The target is a conjugal transfer protein from the Pseudomonas syringae group.

Target sequence: MSSVALSTIALTFACASLTMLGEPCHAETMVFTNQANPVFNTGNAKIVFVDAVEALEAQISEGLPADPSQAAAEAKRRMEGPSGRRFINGMRDAQQGVADAWSLQVEKLPAVVVDRAYVTYGISDVGAAEQLIASSREARKP

Starting minibinder sequence: QEITLSDLFAVLGGVPSPPPKFDSEEEMKEELEKAIKAIKKFFNTDDDEIAYLLGLNYALKQGMPPEIAKKLIKEILKEQ

Modelled complex:
């Protein structure tokens, strides 16, 4: 039986007979950051801004009156209009980013996370972080 | 207790979240039931997606684990 290491999902349906062998398909890279910590050399990494929720809330809340009753009425009006639609559409993705950071226990920014298991902190060059992780993984093979 | 507008949009200038102190999923669910009810009443909305997203925003600010909060809010919305 030829082993195929395209991905663990490909191997789990042996009845589907994925015969590609040996090598992992590719690493999956996520980057968690914010506006204060720009990153570069990102390649195909998924970039998650953990402050996106706060940015959306600040946008919808800009210029609200100080009086709580008036602020509530204006906030409701905005939620019923185009600003509210933009807020809802953006919030869906922003909240998933925060959930991912929580699930991966991201503690510092920027964070480069490979295969949901290996992390670097404080390296803004994403390609360099990926290379560091790859080198570390090779050195630790038994 | 009713969740105020201040609780739903209290991100202007970094209003502190309460400590994340829930002893059980049941406590979290009770808090989320109050939040969802307040959101639906305040925005006069039948849109479960709006209630879900705003409820989840509240849950995250309370320090609830995101996957637990998502599960509980979905349960609450089915029950209503």
């Amino acid at each position: 039986m030829s082993s195929v290491a395209l991905s663990t999902i490909a191997l789990t349906f042996a009845c589907a007979s994925l015969t590609m062998l040996g090598e992992p398909c590719h690493a999956e890279t996520m980057v968690f950051t914010n506006q204060a910590n720009p990153v570069f050399n990102t390649g195909n990494a998924k970039i998650v801004f953990v402050d996106a929720v706060e940015a959306l809330e600040a946008q919808i809340s800009e210029g609200l009156p100080a009086d709580p009753s008036q602020a509530a009425a204006e906030a409701k009006r905005r939620m019923e209009g185009p600003s509210g639609r933009r807020f809802i559409n953006g919030m869906r993705d922003a909240q998933q980013g925060v959930a991912d950071a929580w699930s991966l226990q991201v503690e510092k920014l920027p964070a480069v996370v490979v295969d949901r298991a290996y992390v670097t902190y404080g390296i803004s060059d994403v390609g360099a972080a990926e290379q560091l992780i790859a080198s570390s993984r090779e050195a630790r093979k038994p | 207790q009713e969740i105020t507008l201040s609780d739903l949009f209290a991100v202007l200038g970094g209003v502190p979240s309460p400590p994340p102190k829930f002893d059980s999923e049941e406590e979290m669910k009770e808090e989320l039931e109050k939040a969802i009810k307040a959101i639906k009443k305040f925005f006069n909305t039948d849109d479960d997606e709006i209630a879900y997203l705003l409820g989840l925003n509240y849950a995250l600010k309370q320090g609830m684990p995101p996957e637990i909060a998502k599960k509980l809010i979905k349960e609450i919305l089915k029950e209503q």

Every structure here is computed, and every verdict on binding is a prediction drawn from a modelled interface, not a measurement.

The first trial makes the edit Leu60Phe in the binder's third helix, and predicted affinity stays about where it was. Leu60 rests against the target's Val98. Phenylalanine keeps that contact and also reaches Gln95, while the binder shifts on the target. The site appears to have room for an aromatic ring without rewarding it, and the starting sequence remains the best design so far.

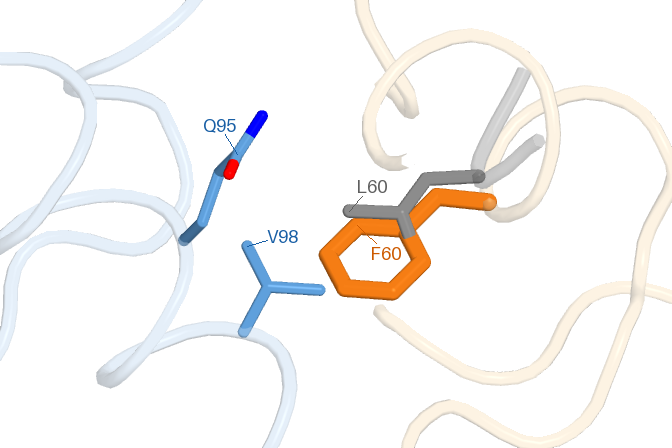
Leu60Phe beside the target's Gln95 and Val98, with the old side chain in gray, the new one in orange and target residues in blue. Throughout, dashed lines are the polar contacts of just the one model drawn; some don't hold up in repeat predictions, and the text doesn't count them.

The next trial makes Val11Phe in the first helix, and the predicted verdict is improved binding. Neither valine nor phenylalanine holds a steady contact with the target. The binder does shift, however, and its Ile3 comes to lie against the target's Ala66, Pro68 and Ala71. The benefit may therefore be indirect, with the larger ring changing how this end of the binder is seated. Phe11 is carried forward.

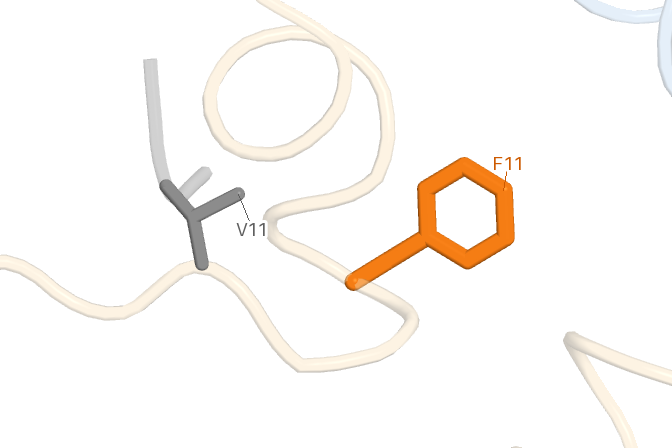
Val11Phe, with the old binder laid onto the new pose and no target residue near enough to be drawn.

With Leu8Lys in the first helix and Leu53Gly in the third, modelled binding is worse than that of the best design so far. Leu8 lies against the target's Ala71 and Ala72, whereas lysine finds no stable partner. Leu53 packs against Ile88 and Arg92, and glycine retains only the backbone hydrogen bond to Gln95. The binder also adopts a different pose. Both edits remove nonpolar contact, and glycine tends to destabilize a helix, so either could account for the loss. Neither is kept.

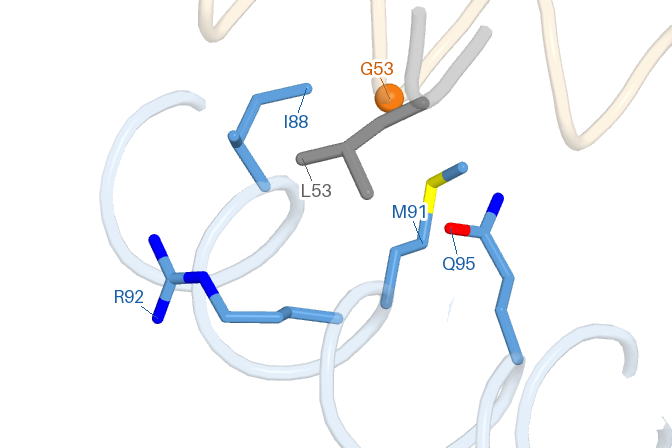
Leu53Gly with the target's Ile88, Met91, Arg92 and Gln95.

The mutant Phe43Tyr, altered in the second helix, is predicted to show diminished binding. Both rings touch the target's Met79, but with tyrosine the pose moves and the binder's Ile3 leaves Ala66, Pro68 and Ala71. Tyrosine differs only by a hydroxyl group, which needs space and is costly to bury without a hydrogen-bonding partner. That may be a poor match for the nonpolar surface of a methionine, and Phe43 stays.

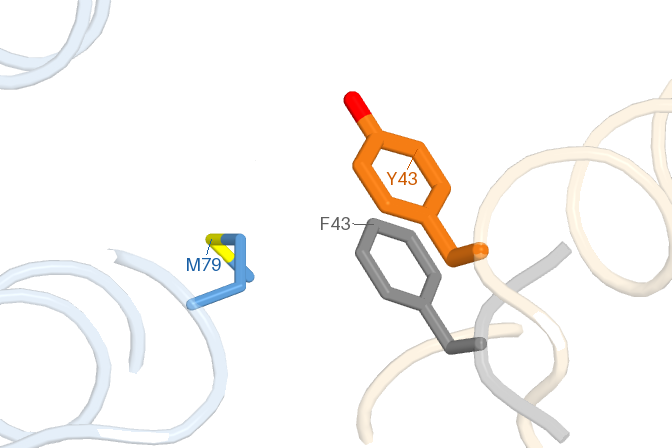
Phe43Tyr next to the target's Met79.

With Lys70Glu in the fourth helix, affinity is expected to decrease. Lys70 only grazes the target's Gln96 and Ala99, and glutamate keeps just the slight contact with Ala99. Farther away, the binder's Ile3 loses Pro68 and Ala71. In the starting model Lys70 forms a hydrogen bond with Gln96, so a long side chain that can donate such a bond may suit this spot better than a shorter acidic one. The contacts are too faint to make that a firm explanation. The lysine is retained.

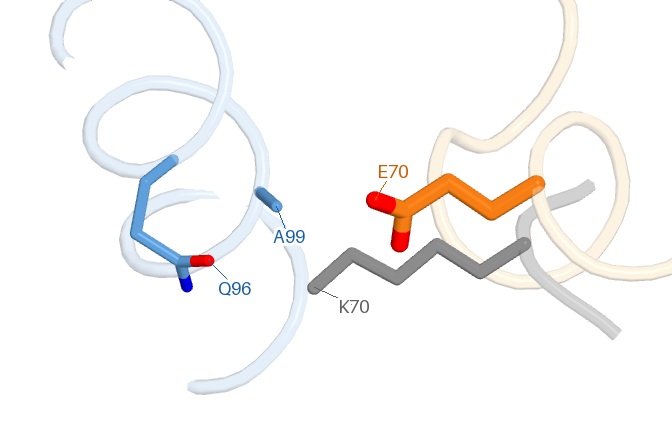
Lys70Glu near the target's Gln96 and Ala99.

For Ser6Arg in the first helix, the computed verdict is worsened binding. Ser6 forms a hydrogen bond with the target's Glu57. Arginine might seem a natural partner for a glutamate, yet it merely brushes Glu57 and forms no salt bridge, and the binder's Ile3 comes away from Pro68. Opposite charges pair well only when the geometry allows, and here the short serine seems better placed. The edit is dropped.

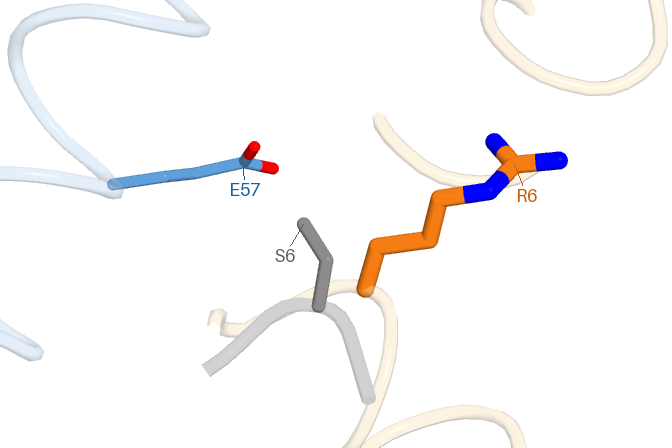
Ser6Arg beside the target's Glu57.

After Gln1Trp at the binder's N-terminus and Leu56Tyr in the third helix, predicted binding falls below that of the best design so far. Tryptophan, like the glutamine it replaces, makes only glancing contact with the target's Ala66. Tyrosine lies against Gln95 just as leucine does. The two larger rings thus find no new partners, while the binder's Ile3 loses Ala66 and Pro68. The trial cannot show which edit is responsible, and both are set aside.

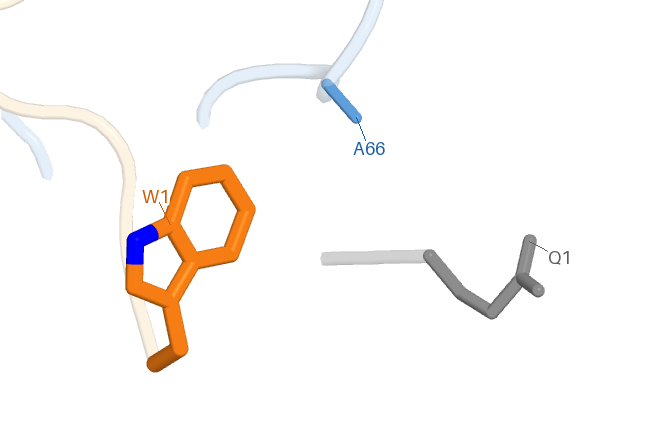
Gln1Trp near the target's Ala66, with the old binder laid onto the new pose.

The double mutant Glu49Phe and Leu60Asp, both in the third helix, has greatly diminished binding in the prediction. Beforehand, Glu49 forms a salt bridge with the target's Arg92, and Leu60 rests on Gln95 and Val98. Afterward the binder cannot be placed reliably, so no new contacts can be read. Phenylalanine cannot form the salt bridge, and aspartate brings a charge to a position that faces a valine. Either mismatch, or both, could be the cause, and the pair is discarded.

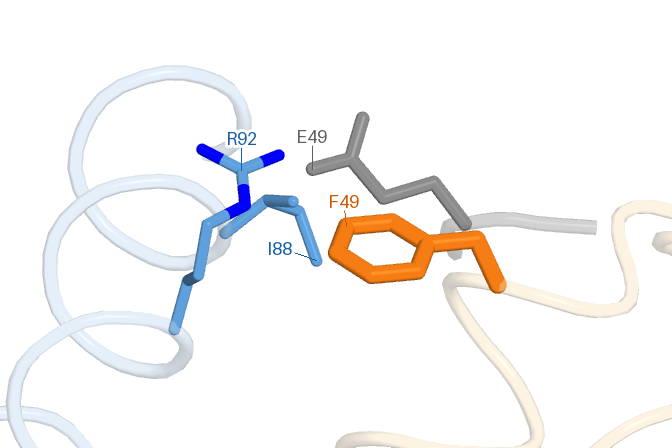
Glu49Phe with the target's Ile88 and Arg92.

With Glu49Met in the third helix and Lys70His in the fourth, affinity is expected to drop sharply. Methionine removes the charge that pairs with the target's Arg92, and histidine replaces the lysine that skims Gln96 and Ala99. Once more the model yields no trustworthy pose. This large loss and the previous one share the removal of Glu49, which suggests that the acid matters. Each includes a second edit, though, so the case is circumstantial. Neither edit is adopted.

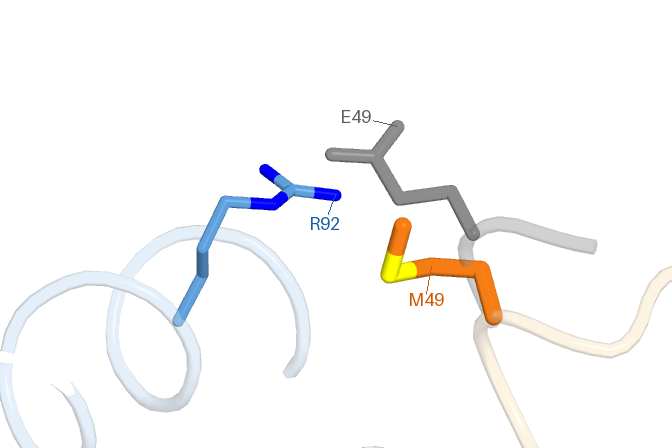
Glu49Met beside the target's Arg92.

For Leu5Ala in the first helix together with Leu53Asp in the third, the modelled verdict is worsened binding. Leu5 touches the target's Phe87 and makes a backbone hydrogen bond to Ser61, while alanine touches Ala71 instead. Asp53 keeps the leucine's contacts with Ile88, Arg92 and Gln95 and adds a salt bridge to Arg92. As the pose shifts, the binder's Leu54 gains Met91, and its Ile3 loses Ala66, Pro68 and Ala71.

The new salt bridge is evidently not enough to carry the pair. The cost could lie in shortening Leu5, in setting a charge against the nonpolar Ile88, or in both. The two leucines remain.

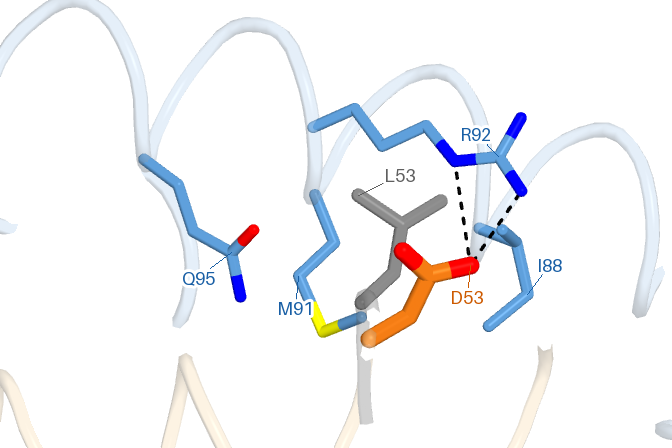
Leu53Asp among the target's Ile88, Met91, Arg92 and Gln95.

After Pro65Trp, in the loop leading into the fourth helix, computed binding is weaker than that of the best design so far. Pro65 lies against the target's Trp102, and with tryptophan in its place the binder's position becomes uncertain. A proline ring fits well against an aromatic face and also restrains the backbone of a loop. The bulkier tryptophan may give up both advantages, and the proline is kept.

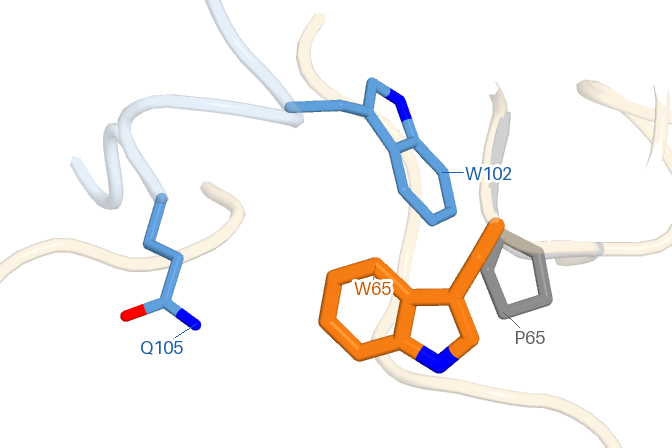
Pro65Trp with the target's Trp102 and Gln105.

The mutant Ser6Lys is predicted to bind less well. The serine's hydrogen bond to the target's Glu57 disappears, and lysine makes no lasting contact of its own. In the shifted pose, the binder's Phe9 meets Ile60, Leu12 meets Glu57 and Val15 meets Val50, while Ile3 leaves Ala66, Pro68 and Ala71. As with arginine, a long positive side chain fails to replace the serine's bond, and the new packing does not appear to compensate. Ser6 stays.

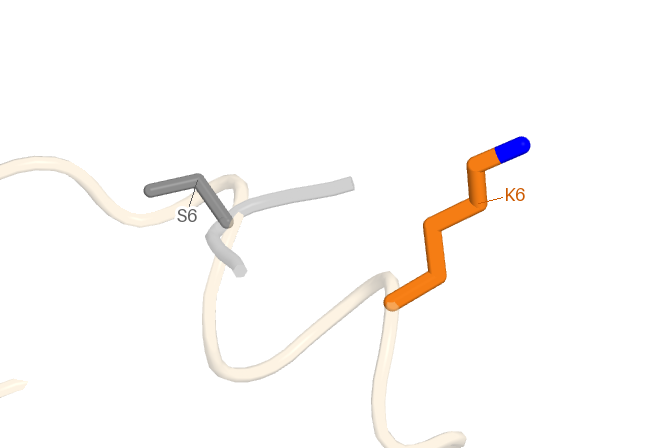
Ser6Lys, with the old binder laid onto the new pose and no target residue close enough to show.

With Leu53Val in the third helix, affinity is expected to increase greatly. Leucine packs against the target's Ile88 and Arg92, whereas valine packs against Ile88 and Met91, and the backbone hydrogen bond to Gln95 survives. The binder's Glu49 also gains contact with Ile88. A compact nonpolar side chain may let this helix settle more snugly, while providing the greasy surface that glycine and aspartate lack.

The binder's Ile3 loses Pro68 and Ala71 here too, so the loss of those contacts is a doubtful explanation for the earlier declines. Val53 joins Phe11 in the best design so far.

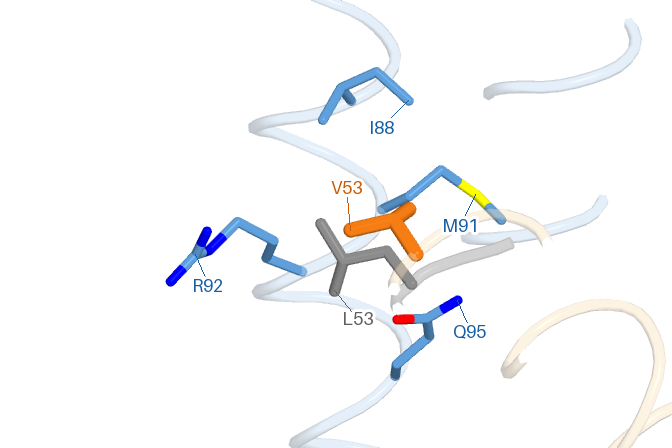
Leu53Val among the target's Ile88, Met91, Arg92 and Gln95.

For Leu5Tyr in the first helix combined with Glu49Trp in the third, the predicted verdict is worsened binding. At this stage Leu5 has no consistent contact with the target, and tyrosine makes none either. Glu49, by contrast, forms salt bridges with Arg85 and Arg92 and packs against Ile88 and Arg92. Tryptophan keeps only the packing against Arg92. The lost charge pairing is the more visible cause and agrees with the other trials at position 49, although the tyrosine may contribute. Both edits are dropped.

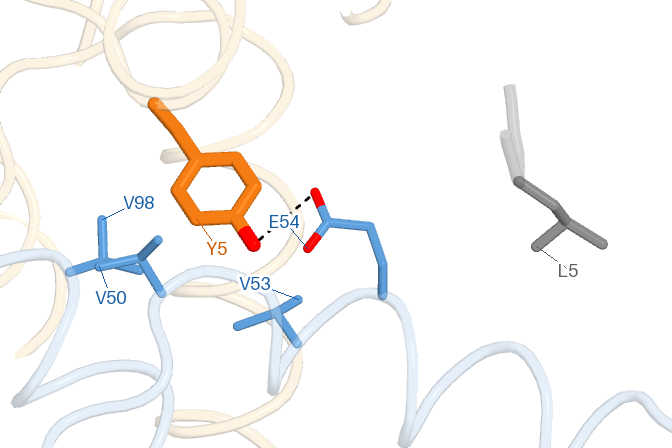
Leu5Tyr with the target's Val50, Val53, Glu54 and Val98, the old binder laid onto the new pose.

After Leu56Val in the third helix, modelled binding is about on par with that of the best design so far. Valine rests on the target's Gln95 as leucine does, although the binder's Leu60 loses its own contact with that residue. The same substitution that is predicted to help so much at position 53 makes little difference a turn away, which suggests that the benefit there depends on local fit. Leu56 is retained.

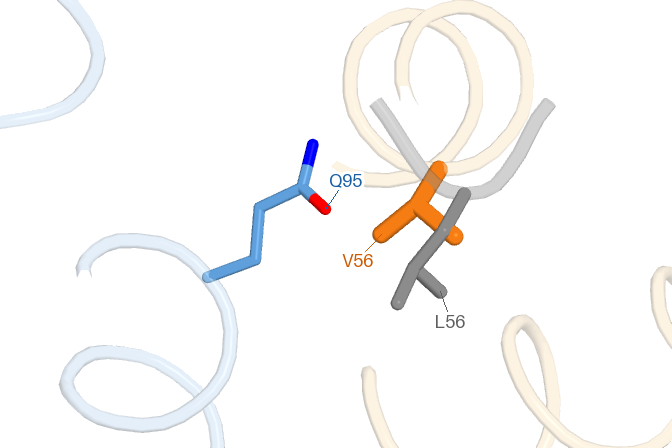
Leu56Val against the target's Gln95.

The double mutant Pro20Ile and Asn44Asp, with both edits in binder loops, is predicted to show enhanced binding. Neither position is in steady contact with the target before or after, so the contacts do not explain the gain. Replacing a proline frees the backbone and aspartate adds a negative charge, either of which might act indirectly. The credit cannot be divided, and both edits are carried forward.

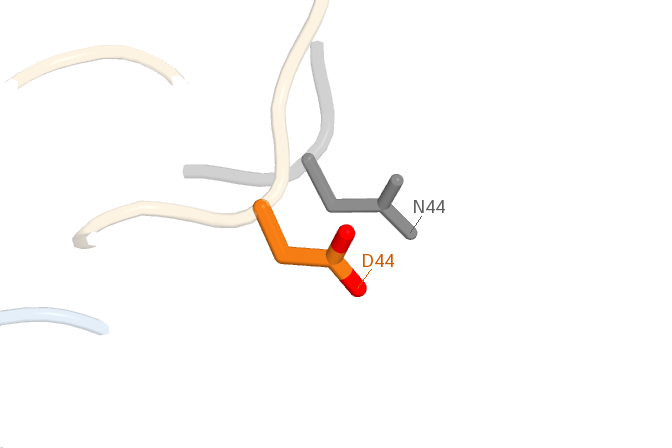
Asn44Asp, with no target residue near enough to appear.

The best design overall carries Val11Phe, Pro20Ile, Asn44Asp and Leu53Val. It is predicted to bind far better than the starting design, and its interface is modelled with confidence.

Final minibinder sequence: QEITLSDLFAFLGGVPSPPIKFDSEEEMKEELEKAIKAIKKFFDTDDDEIAYVLGLNYALKQGMPPEIAKKLIKEILKEQ

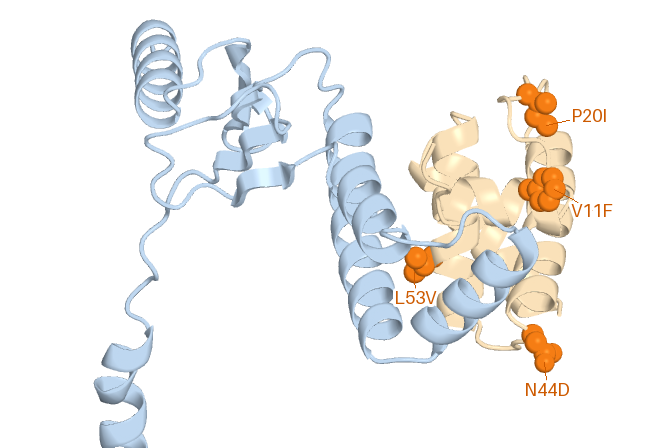
The whole final complex, with the target in pale blue, the binder in pale orange and the side chains that differ from the start as orange spheres.

The predictions favor a binder that lays a largely nonpolar helix face on the target's Phe87, Ile88, Met91 and Gln95, using binder positions 50, 53, 54, 56, 57 and 60. The clearest preference is for a compact valine at 53. Positions 56 and 60 are more forgiving, accepting valine and phenylalanine respectively with little predicted change. Glutamate is favored at 49, near the target's Arg85 and Arg92, although it is never tested alone and the final model shows only its packing against Ile88.

In the binder's first helix, the predictions favor a small serine at 6 for hydrogen bonding to the target's Glu57, and phenylalanine at 11, which touches Pro68 in the final model. That model also sets Leu5 against the target's Ile60 and Phe87, Leu8 against Ala71 and Ala72, and Lys61 in a salt bridge with Glu57. Elsewhere the favored choices are phenylalanine at 43 against Lys76 and Met79, proline at 65 joining Pro66 against Trp102, and lysine at 70 bonding to Gln96. The loop residues Ile20 and Asp44 are supported only as a pair.

The predictions argue against long basic side chains at 6, tyrosine at 43, tryptophan at 65 and glutamate at 70. Less certainly, since the evidence comes from paired edits, they disfavor removing the acid at 49 and putting glycine or charged residues in the nonpolar positions 8, 53 and 60. Throughout, they favor a close fit over added bulk at the existing contacts.